Engineer: The target is the major tail protein of an unclassified Adlercreutzia, possibly just one domain of it. The site spans several strands and their neighbouring loops.

The target sequence is: MANLYKYGFAELHVAFATEDGYETPISLPNGLSLTLDPEGSSQAVYGDDSKIAEINTNNGYTGSVNADVFPDDFLCEAQGWYKDSKGKYVEVADGKPRHFAMAYRIQGDEKNRRTWCYDCMLDRPSKTANGVQDNVEPDTDTLNLTVVPKYFPDIDKKVVSSWCYEGDQEYADFYKTVVLPAAETPTTPTE

The starting minibinder, 65 residues long, is: SEPTFAPLEYLKENAPLDSAVRSMFLSAMGDASEDGDEEMYDRLPDLYFELQEVDREMRAREANQ

Here is the predicted structure of the unmutated complex.
Amino acid sequence: MANLYKYGFAELHVAFATEDGYETPISLPNGLSLTLDPEGSSQAVYGDDSKIAEINTNNGYTGSVNADVFPDDFLCEAQGWYKDSKGKYVEVADGKPRHFAMAYRIQGDEKNRRTWCYDCMLDRPSKTANGVQDNVEPDTDTLNLTVVPKYFPDIDKKVVSSWCYEGDQEYADFYKTVVLPAAETPTTPTE
Amino acid sequence: SEPTFAPLEYLKENAPLDSAVRSMFLSAMGDASEDGDEEMYDRLPDLYFELQEVDREMRAREANQ
Repeated sequence: MANLYKYGFAELHVAFATEDGYETPISLPNGLSLTLDPEGSSQAVYGDDSKIAEINTNNGYTGSVNADVFPDDFLCEAQGWYKDSKGKYVEVADGKPRHFAMAYRIQGDEKNRRTWCYDCMLDRPSKTANGVQDNVEPDTDTLNLTVVPKYFPDIDKKVVSSWCYEGDQEYADFYKTVVLPAAETPTTPTE
Repeated sequence: SEPTFAPLEYLKENAPLDSAVRSMFLSAMGDASEDGDEEMYDRLPDLYFELQEVDREMRAREANQ
């Protein structure tokens, strides 16, 4: 019998964006689940032909990631907060989200696909106006996030994500740096 | 055609943050990245998250009705 559990979510990594690229990826605790809902795909946008002409262009995702625990240092920096000189975490009212790349692996039917999403931001932490939903989801940390397209000048493309599979050249070292999208392979002329 | 954002008061009063509005914001952030428009790239997330909070508050009040 195949594994009775659903597809797994594993190997969560993040790397904060910098002016010229990304910091070295860091591993976060094993994730429990990931949900990404595509935005703009197959939506009927009446009266705007350029949006229809870009129907194969993903405008990004909204979603959530659950993990056993997220490190406080990551959460603080991702939200534009800071740790003061006495070790306190300081929630700044107008903190700006810090952009980061996020990588993960889907176990199971997808040949252990490893994915980088290049431009992620955490949604602001929500305060539940009623406590019913908090009572249903005890002890699991959940972050809501948004993934947007990022422009890569070297390939002149707006890219949301890229991925590879076991056996691909970049798979074994996929998380050692943020593996950037590469240019399309030229077609070999037929003689 | 030129994409436009609905006025903030209009969105707060009339529409939750639906998929069309989300798609427009995410596309605009990608365009700001492509254009090198640092001011817009920094401002768009703030506006988007402000609308998210309004939307969450509206939905929470409706659920308590």

Analyst: The binder's second helix lies along a stretch from target Glu39 to Lys158, while its third meets the region around target His99, Met121 and Arg124. All the structures and effects we discuss are computed predictions about that interface, not measurements.

Engineer: What happens with isoleucine in place of the binder's Ser23 and glycine in place of Asp31?

Analyst: That is predicted to weaken binding greatly. In the second helix, Ser23 hydrogen-bonds to target Asn59, and Asp31 forms a salt bridge with target Lys158. Neither new side chain can make those bonds, which may explain why no reliable complex emerges.

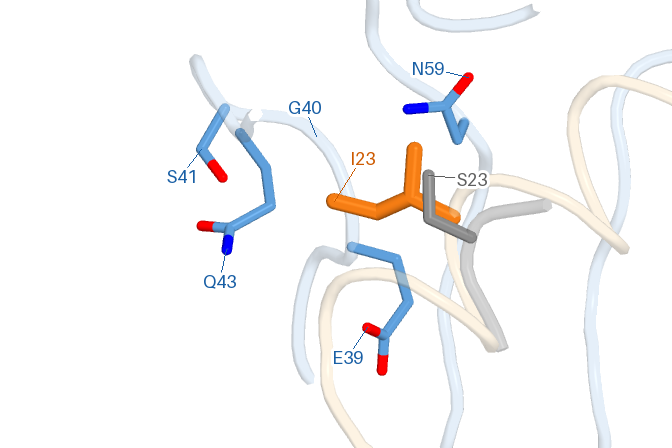
Isoleucine (orange) in place of Ser23 (gray), with target Glu39, Gly40 and Asn59 (blue). Here and below, any dashes link polar atoms that lie close in one sampled model; the discussion ignores those that don't recur across predictions.

Engineer: And alanine in place of both Gly30 and Glu34?

Analyst: Predicted binding is much weaker, and the binder's placement is uncertain. Glu34 rests against target Tyr151 and pairs with Lys158, whereas alanine is short and uncharged. Gly30 only grazes target Pro149 and Lys158, though an added methyl could crowd them.

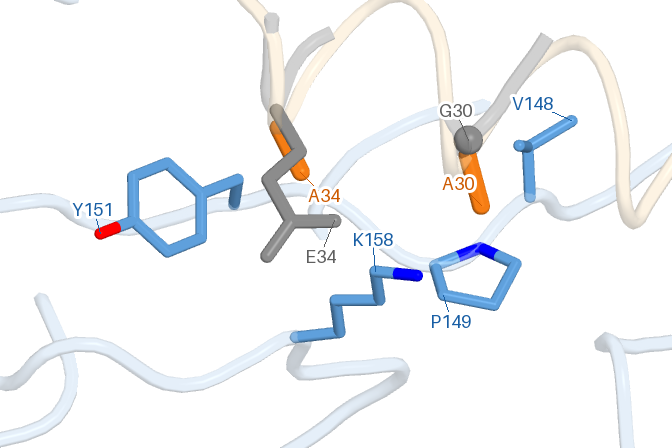
Alanine in place of Gly30 and Glu34, near target Pro149, Tyr151 and Lys158.

Engineer: What about aspartate in place of both Ser33 and Glu53?

Analyst: This design is predicted to strengthen binding and becomes the parent sequence. Asp33 keeps serine's hydrogen bond to the backbone of target Tyr151 and adds packing there. In the third helix, Asp53 forms a salt bridge with target Arg124, where Glu53 has no steady partner. Either gain could be responsible.

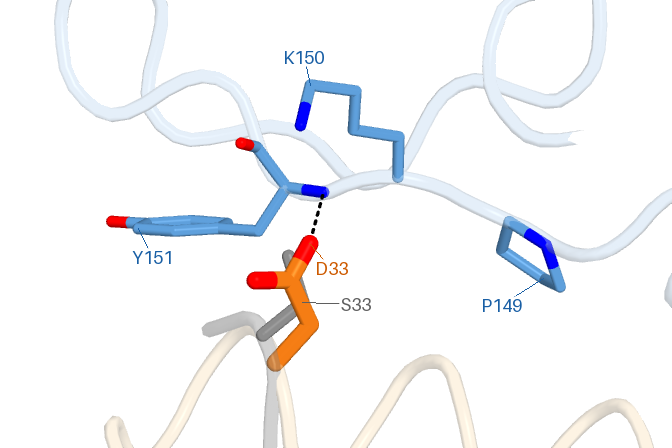
Aspartate in place of Ser33, beside target Pro149, Lys150 and Tyr151.

Engineer: Leucine in place of Met29, threonine in place of Tyr41 and isoleucine in place of Gln52?

Analyst: Together they are predicted to weaken binding sharply, leaving no dependable pose. In the parent sequence, Met29 touches target Val148, Tyr41 hydrogen-bonds to target His99 and Asp119, and Gln52 to target Asp123. Threonine probably lacks the reach, and isoleucine has no polar group.

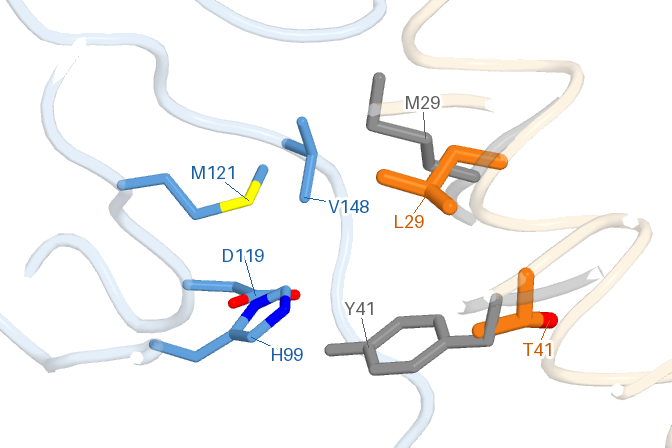
Threonine in place of Tyr41 and leucine in place of Met29, overlaid on the earlier pose near target His99, Asp119 and Val148.

Engineer: How about glutamine in place of Pro45 and aspartate in place of Glu50?

Analyst: Binding is predicted to strengthen, and both carry forward. Gln45 preserves proline's packing against target Met121, and its amide adds a hydrogen bond to target His99. Asp50 simply retains the salt bridge to target Arg124, so Gln45 is a plausible contributor, though not isolated.

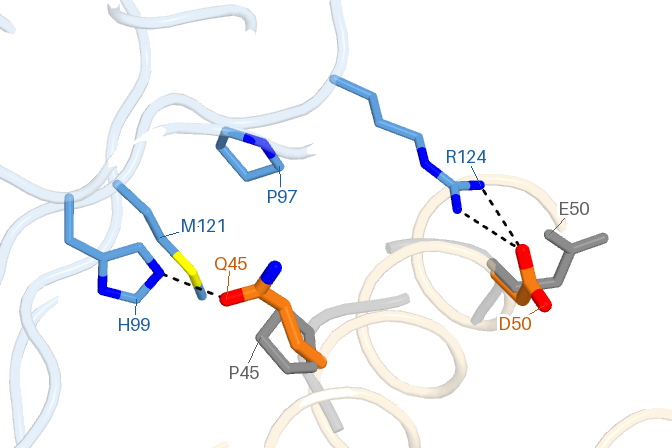
Glutamine in place of Pro45 and aspartate in place of Glu50, with target His99, Met121 and Arg124.

Engineer: Phenylalanine in place of Met29, glutamine in place of Asp33 and glutamate in place of Asp50?

Analyst: These are predicted to weaken binding. Phe29 and Gln33 keep their predecessors' partners, but Glu50 loses target Arg124. Glutamate makes that bridge in an earlier design, so its length alone is an unlikely explanation.

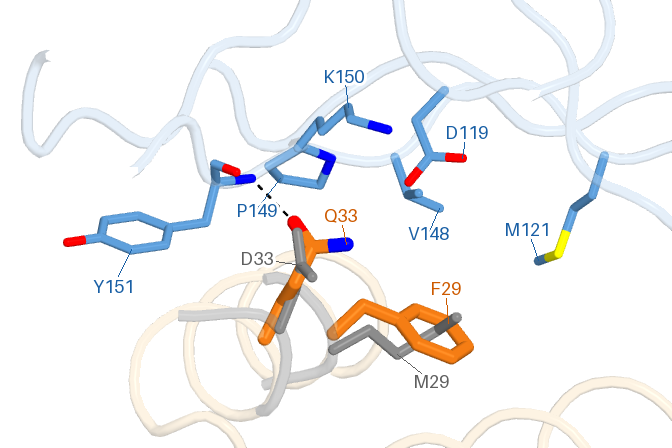
Glutamine in place of Asp33 and phenylalanine in place of Met29, near target Met121, Val148 and Tyr151.

Engineer: Isoleucine in place of Thr4, lysine in place of Arg22 and tyrosine in place of Leu51?

Analyst: The prediction is stronger binding, making this the parent sequence. Lys22 gives up arginine's salt bridge to target Glu39, but still lies against it and hydrogen-bonds to target Thr62. Positions 4 and 51 have no consistent target contact before or after, so any contribution from them is presumably indirect.

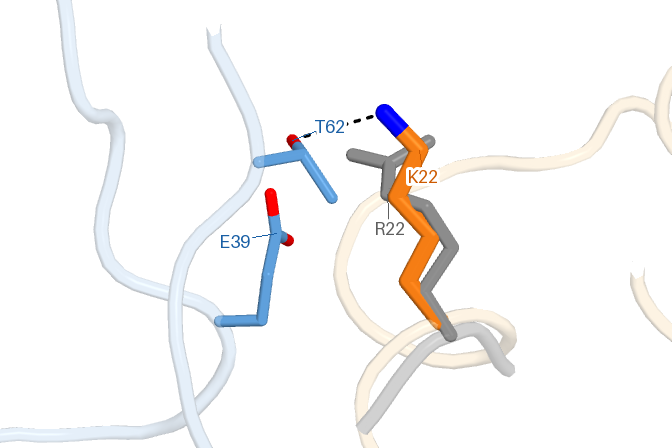
Lysine in place of Arg22, with target Glu39 and Thr62.

Engineer: Tyrosine in place of Lys22, valine in place of Glu34 and glutamate in place of Phe49?

Analyst: Expected binding weakens severely, and the new contacts are uncertain. The mutations remove the groups that bond to target Thr62 and Lys158, and put a charge where Phe49 covers the target's nonpolar Pro97 and Met121. Any of these could hurt.

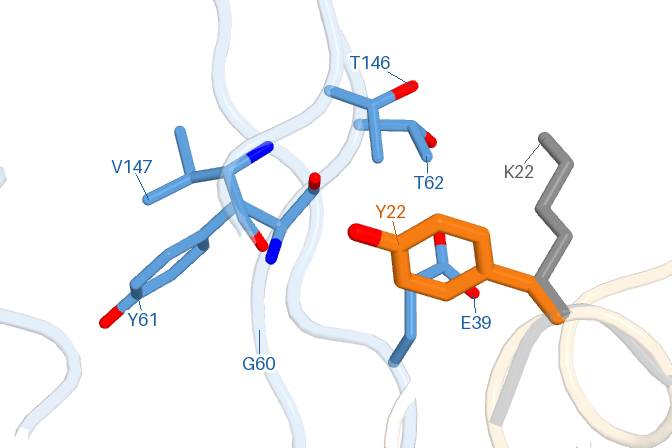
Tyrosine in place of Lys22, overlaid on the earlier pose near target Glu39, Thr62 and Thr146.

Engineer: Valine in place of Leu26, aspartate in place of Glu34 and isoleucine in place of Tyr48?

Analyst: This is predicted to weaken binding greatly, with no trustworthy placement. Leu26 nestles among target Glu39, Asn59, Gly60 and Thr146, a space valine may underfill. Isoleucine cannot reproduce Tyr48's hydrogen bond to Thr146, and aspartate shortens the acid facing target Lys158.

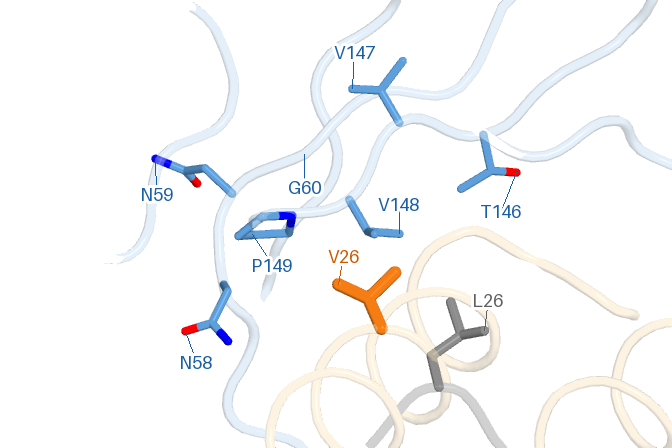
Valine in place of Leu26, near target Asn59, Gly60 and Thr146.

Engineer: What of histidine in place of Leu26 and tyrosine in place of Asp31?

Analyst: Much weaker binding is predicted. The complex is too uncertain to read, but histidine brings a polar ring into leucine's packing site, and tyrosine removes a charge that pairs with target Lys158.

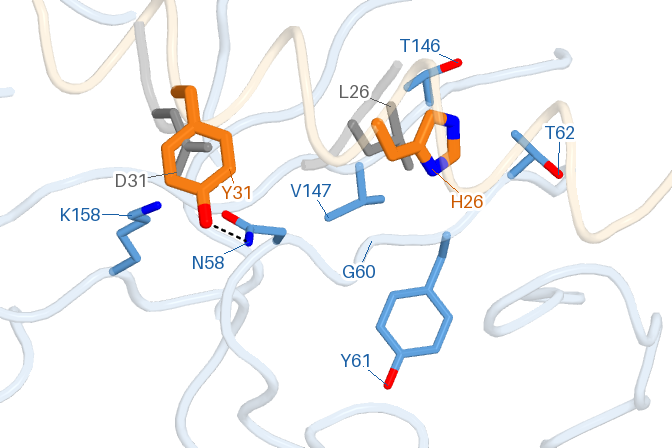
Histidine in place of Leu26 and tyrosine in place of Asp31, with target Gly60, Thr146 and Lys158.

Engineer: Serine in place of Met29, aspartate in place of Glu34 and lysine in place of Glu57?

Analyst: Modelled binding weakens steeply, without a convincing pose. Serine is probably too small to replace Met29 against target Met121 and Val148, and Asp34 has less reach toward target Lys158. Glu57 has no regular target contact to lose.

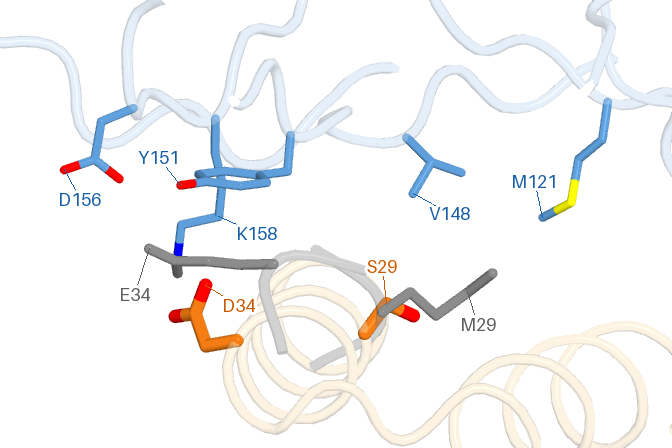
Aspartate in place of Glu34 and serine in place of Met29, overlaid on the earlier pose near target Met121, Val148 and Lys158.

Engineer: Phenylalanine in place of Pro7, leucine in place of Phe49 and arginine in place of Met58?

Analyst: They are predicted to strengthen binding, and all join the parent sequence. Leu49 keeps the packing against target Pro97, Met121 and Arg124 and also meets Asp123, suggesting a ring is unnecessary. Nearby, binder Asp46 takes over from Asp42 in pairing with target Lys96. Positions 7 and 58 make no steady target contact but could act indirectly.

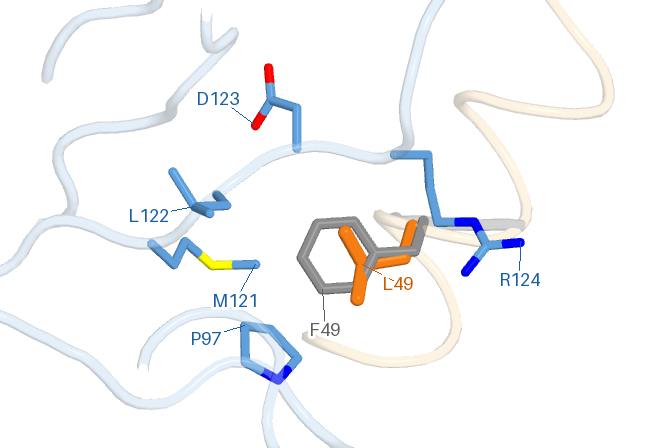
Leucine in place of Phe49, among target Pro97, Met121, Asp123 and Arg124.

Engineer: Aspartate in place of Glu34 and glycine in place of Gln52?

Analyst: That pair is predicted to weaken binding greatly. Asp34 still pairs with target Lys158 but no longer packs against it or Tyr151. Glycine loses Gln52's hydrogen bonds to target Asp123 and the Arg124 backbone, and may also loosen the helix.

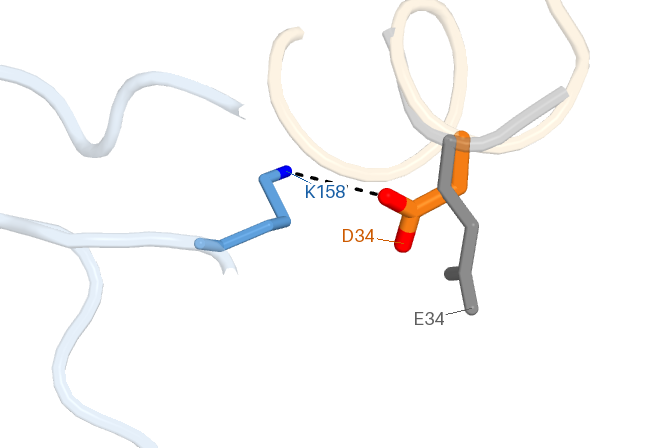
Aspartate in place of Glu34 beside target Lys158, with the old binder overlaid on the new pose.

Engineer: Isoleucine in place of Leu26 and alanine in place of Leu49?

Analyst: Binding is predicted to weaken. Ile26 keeps leucine's partners and adds target Val148 and Pro149, while Ala49 retains only target Arg124. The packing lost at position 49 may outweigh any gain.

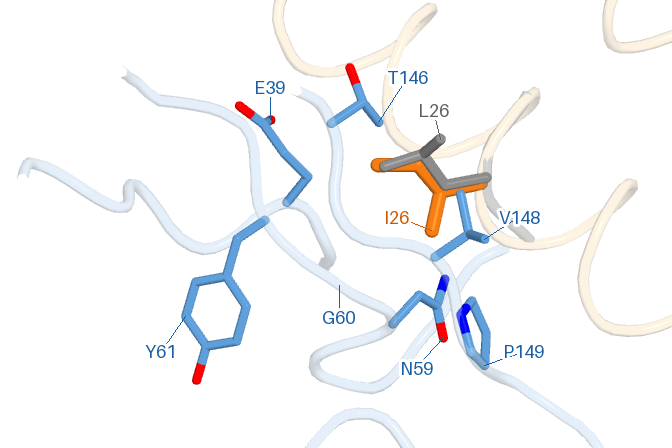
Isoleucine in place of Leu26 near target Asn59, Val148 and Pro149, with the old binder overlaid on the new pose.

Engineer: Histidine in place of Leu26, lysine in place of Met29 and glycine in place of Asp33?

Analyst: The prediction is far weaker binding, with no clear docking arrangement. Nonpolar side chains facing target Gly60, Thr146 and Val148 become polar or charged, which is probably costly to bury. Glycine also leaves no side chain to meet target Tyr151.

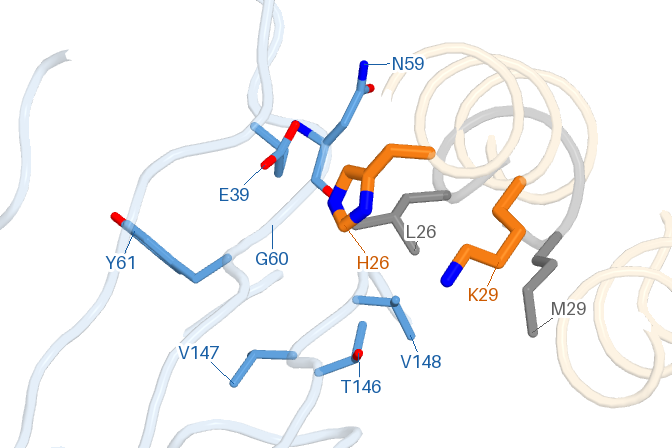
Histidine in place of Leu26 and lysine in place of Met29, near target Gly60, Thr146 and Val148.

Engineer: Asparagine in place of Glu34 and tyrosine in place of Leu49?

Analyst: This design is predicted to weaken binding sharply. Asn34 still touches target Tyr151 and Lys158 but cannot form the salt bridge. Tyr49 gains a hydrogen bond to the backbone of target Leu122 yet loses Met121. Either loss could matter.

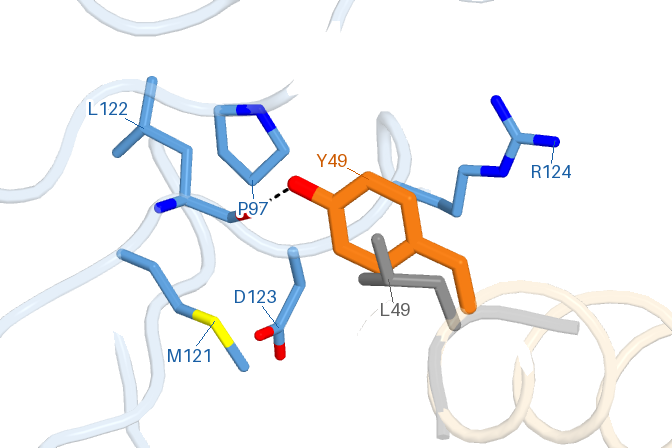
Tyrosine in place of Leu49, with target Pro97, Met121, Leu122 and Arg124.

Engineer: Glycine in place of Ser23, aspartate in place of Glu34 and alanine in place of Gln52?

Analyst: Computed binding is much weaker. Gly23 still bonds to target Asn59, through its backbone. Here Asp34 keeps its packing but loses the bridge to target Lys158, suggesting aspartate struggles to manage both. Ala52 suits a helix but loses target Asp123 and Arg124.

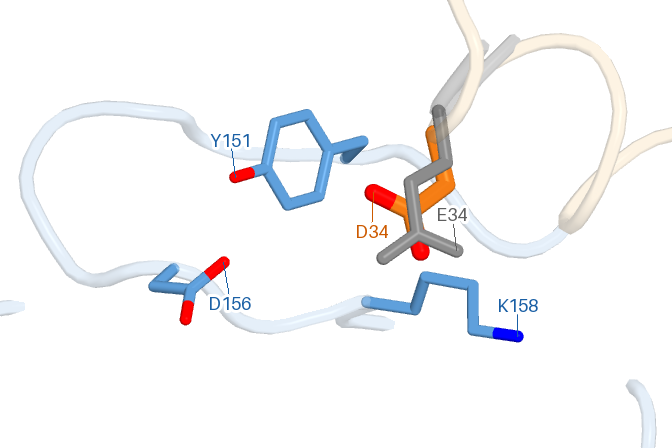
Aspartate in place of Glu34, near target Tyr151, Asp156 and Lys158.

Engineer: Glutamine in place of Lys22, tyrosine in place of Leu26 and valine in place of Tyr41?

Analyst: These are predicted to weaken binding severely, and the pose is unreliable. Tyrosine may be too bulky for Leu26's site, valine cannot supply Tyr41's hydrogen bond to target Asp119, and glutamine removes a positive charge beside target Glu39.

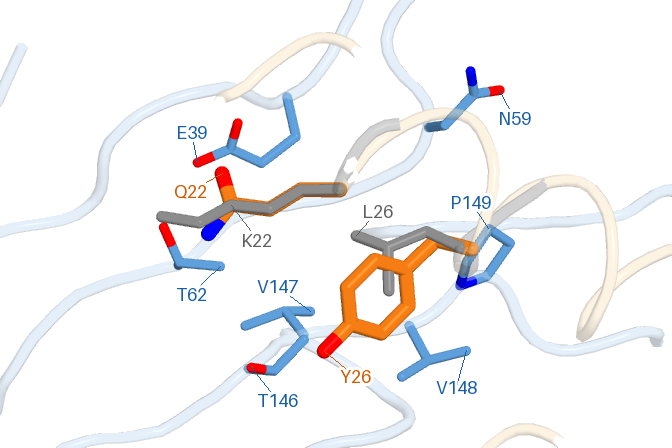
Tyrosine in place of Leu26 and glutamine in place of Lys22, overlaid on the earlier pose near target Glu39, Thr62 and Thr146.

Engineer: Which design comes out best overall?

Analyst: The one combining Ile4, Phe7, Lys22, Asp33, Gln45, Leu49, Asp50, Tyr51, Asp53 and Arg58. Its interface is confidently modelled, and it is predicted to bind far more strongly than the start.

Its sequence is: SEPIFAFLEYLKENAPLDSAVKSMFLSAMGDADEDGDEEMYDRLQDLYLDYQDVDRERRAREANQ

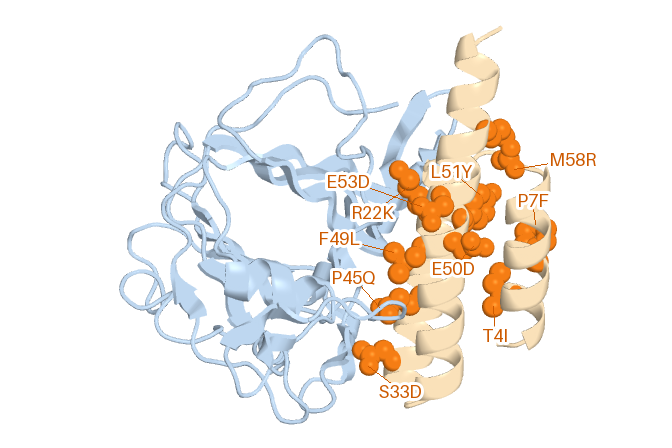
The whole final complex, with the target pale blue, the binder pale orange and side chains that differ from the start as orange spheres.

Engineer: So what does this target want from a binder?

Analyst: On the second helix, the predictions favor nonpolar Leu26 and Met29 against the target strands around Gly60, Thr146 and Val148. Polar residues flank them: Lys22 by target Glu39 and Thr62, Ser23 at Asn59, and the acids Asp31, Asp33 and Glu34 around target Tyr151 and Lys158.

On the third helix, they favor hydrogen bonds from Tyr41 and Gln45 to target Asp119 and His99, and from Tyr48 to target Thr146. A medium-sized nonpolar residue, Leu49, covers target Pro97 and Met121, while Gln52's amide and Asp53's charge engage the target loop at Asp123 and Arg124.

They disfavor shortening or neutralizing Glu34, putting polar or aromatic residues at 26 and 29, and removing the bonding groups at 31, 41 and 52. Since every design changes several residues at once, these preferences for individual positions remain inferences.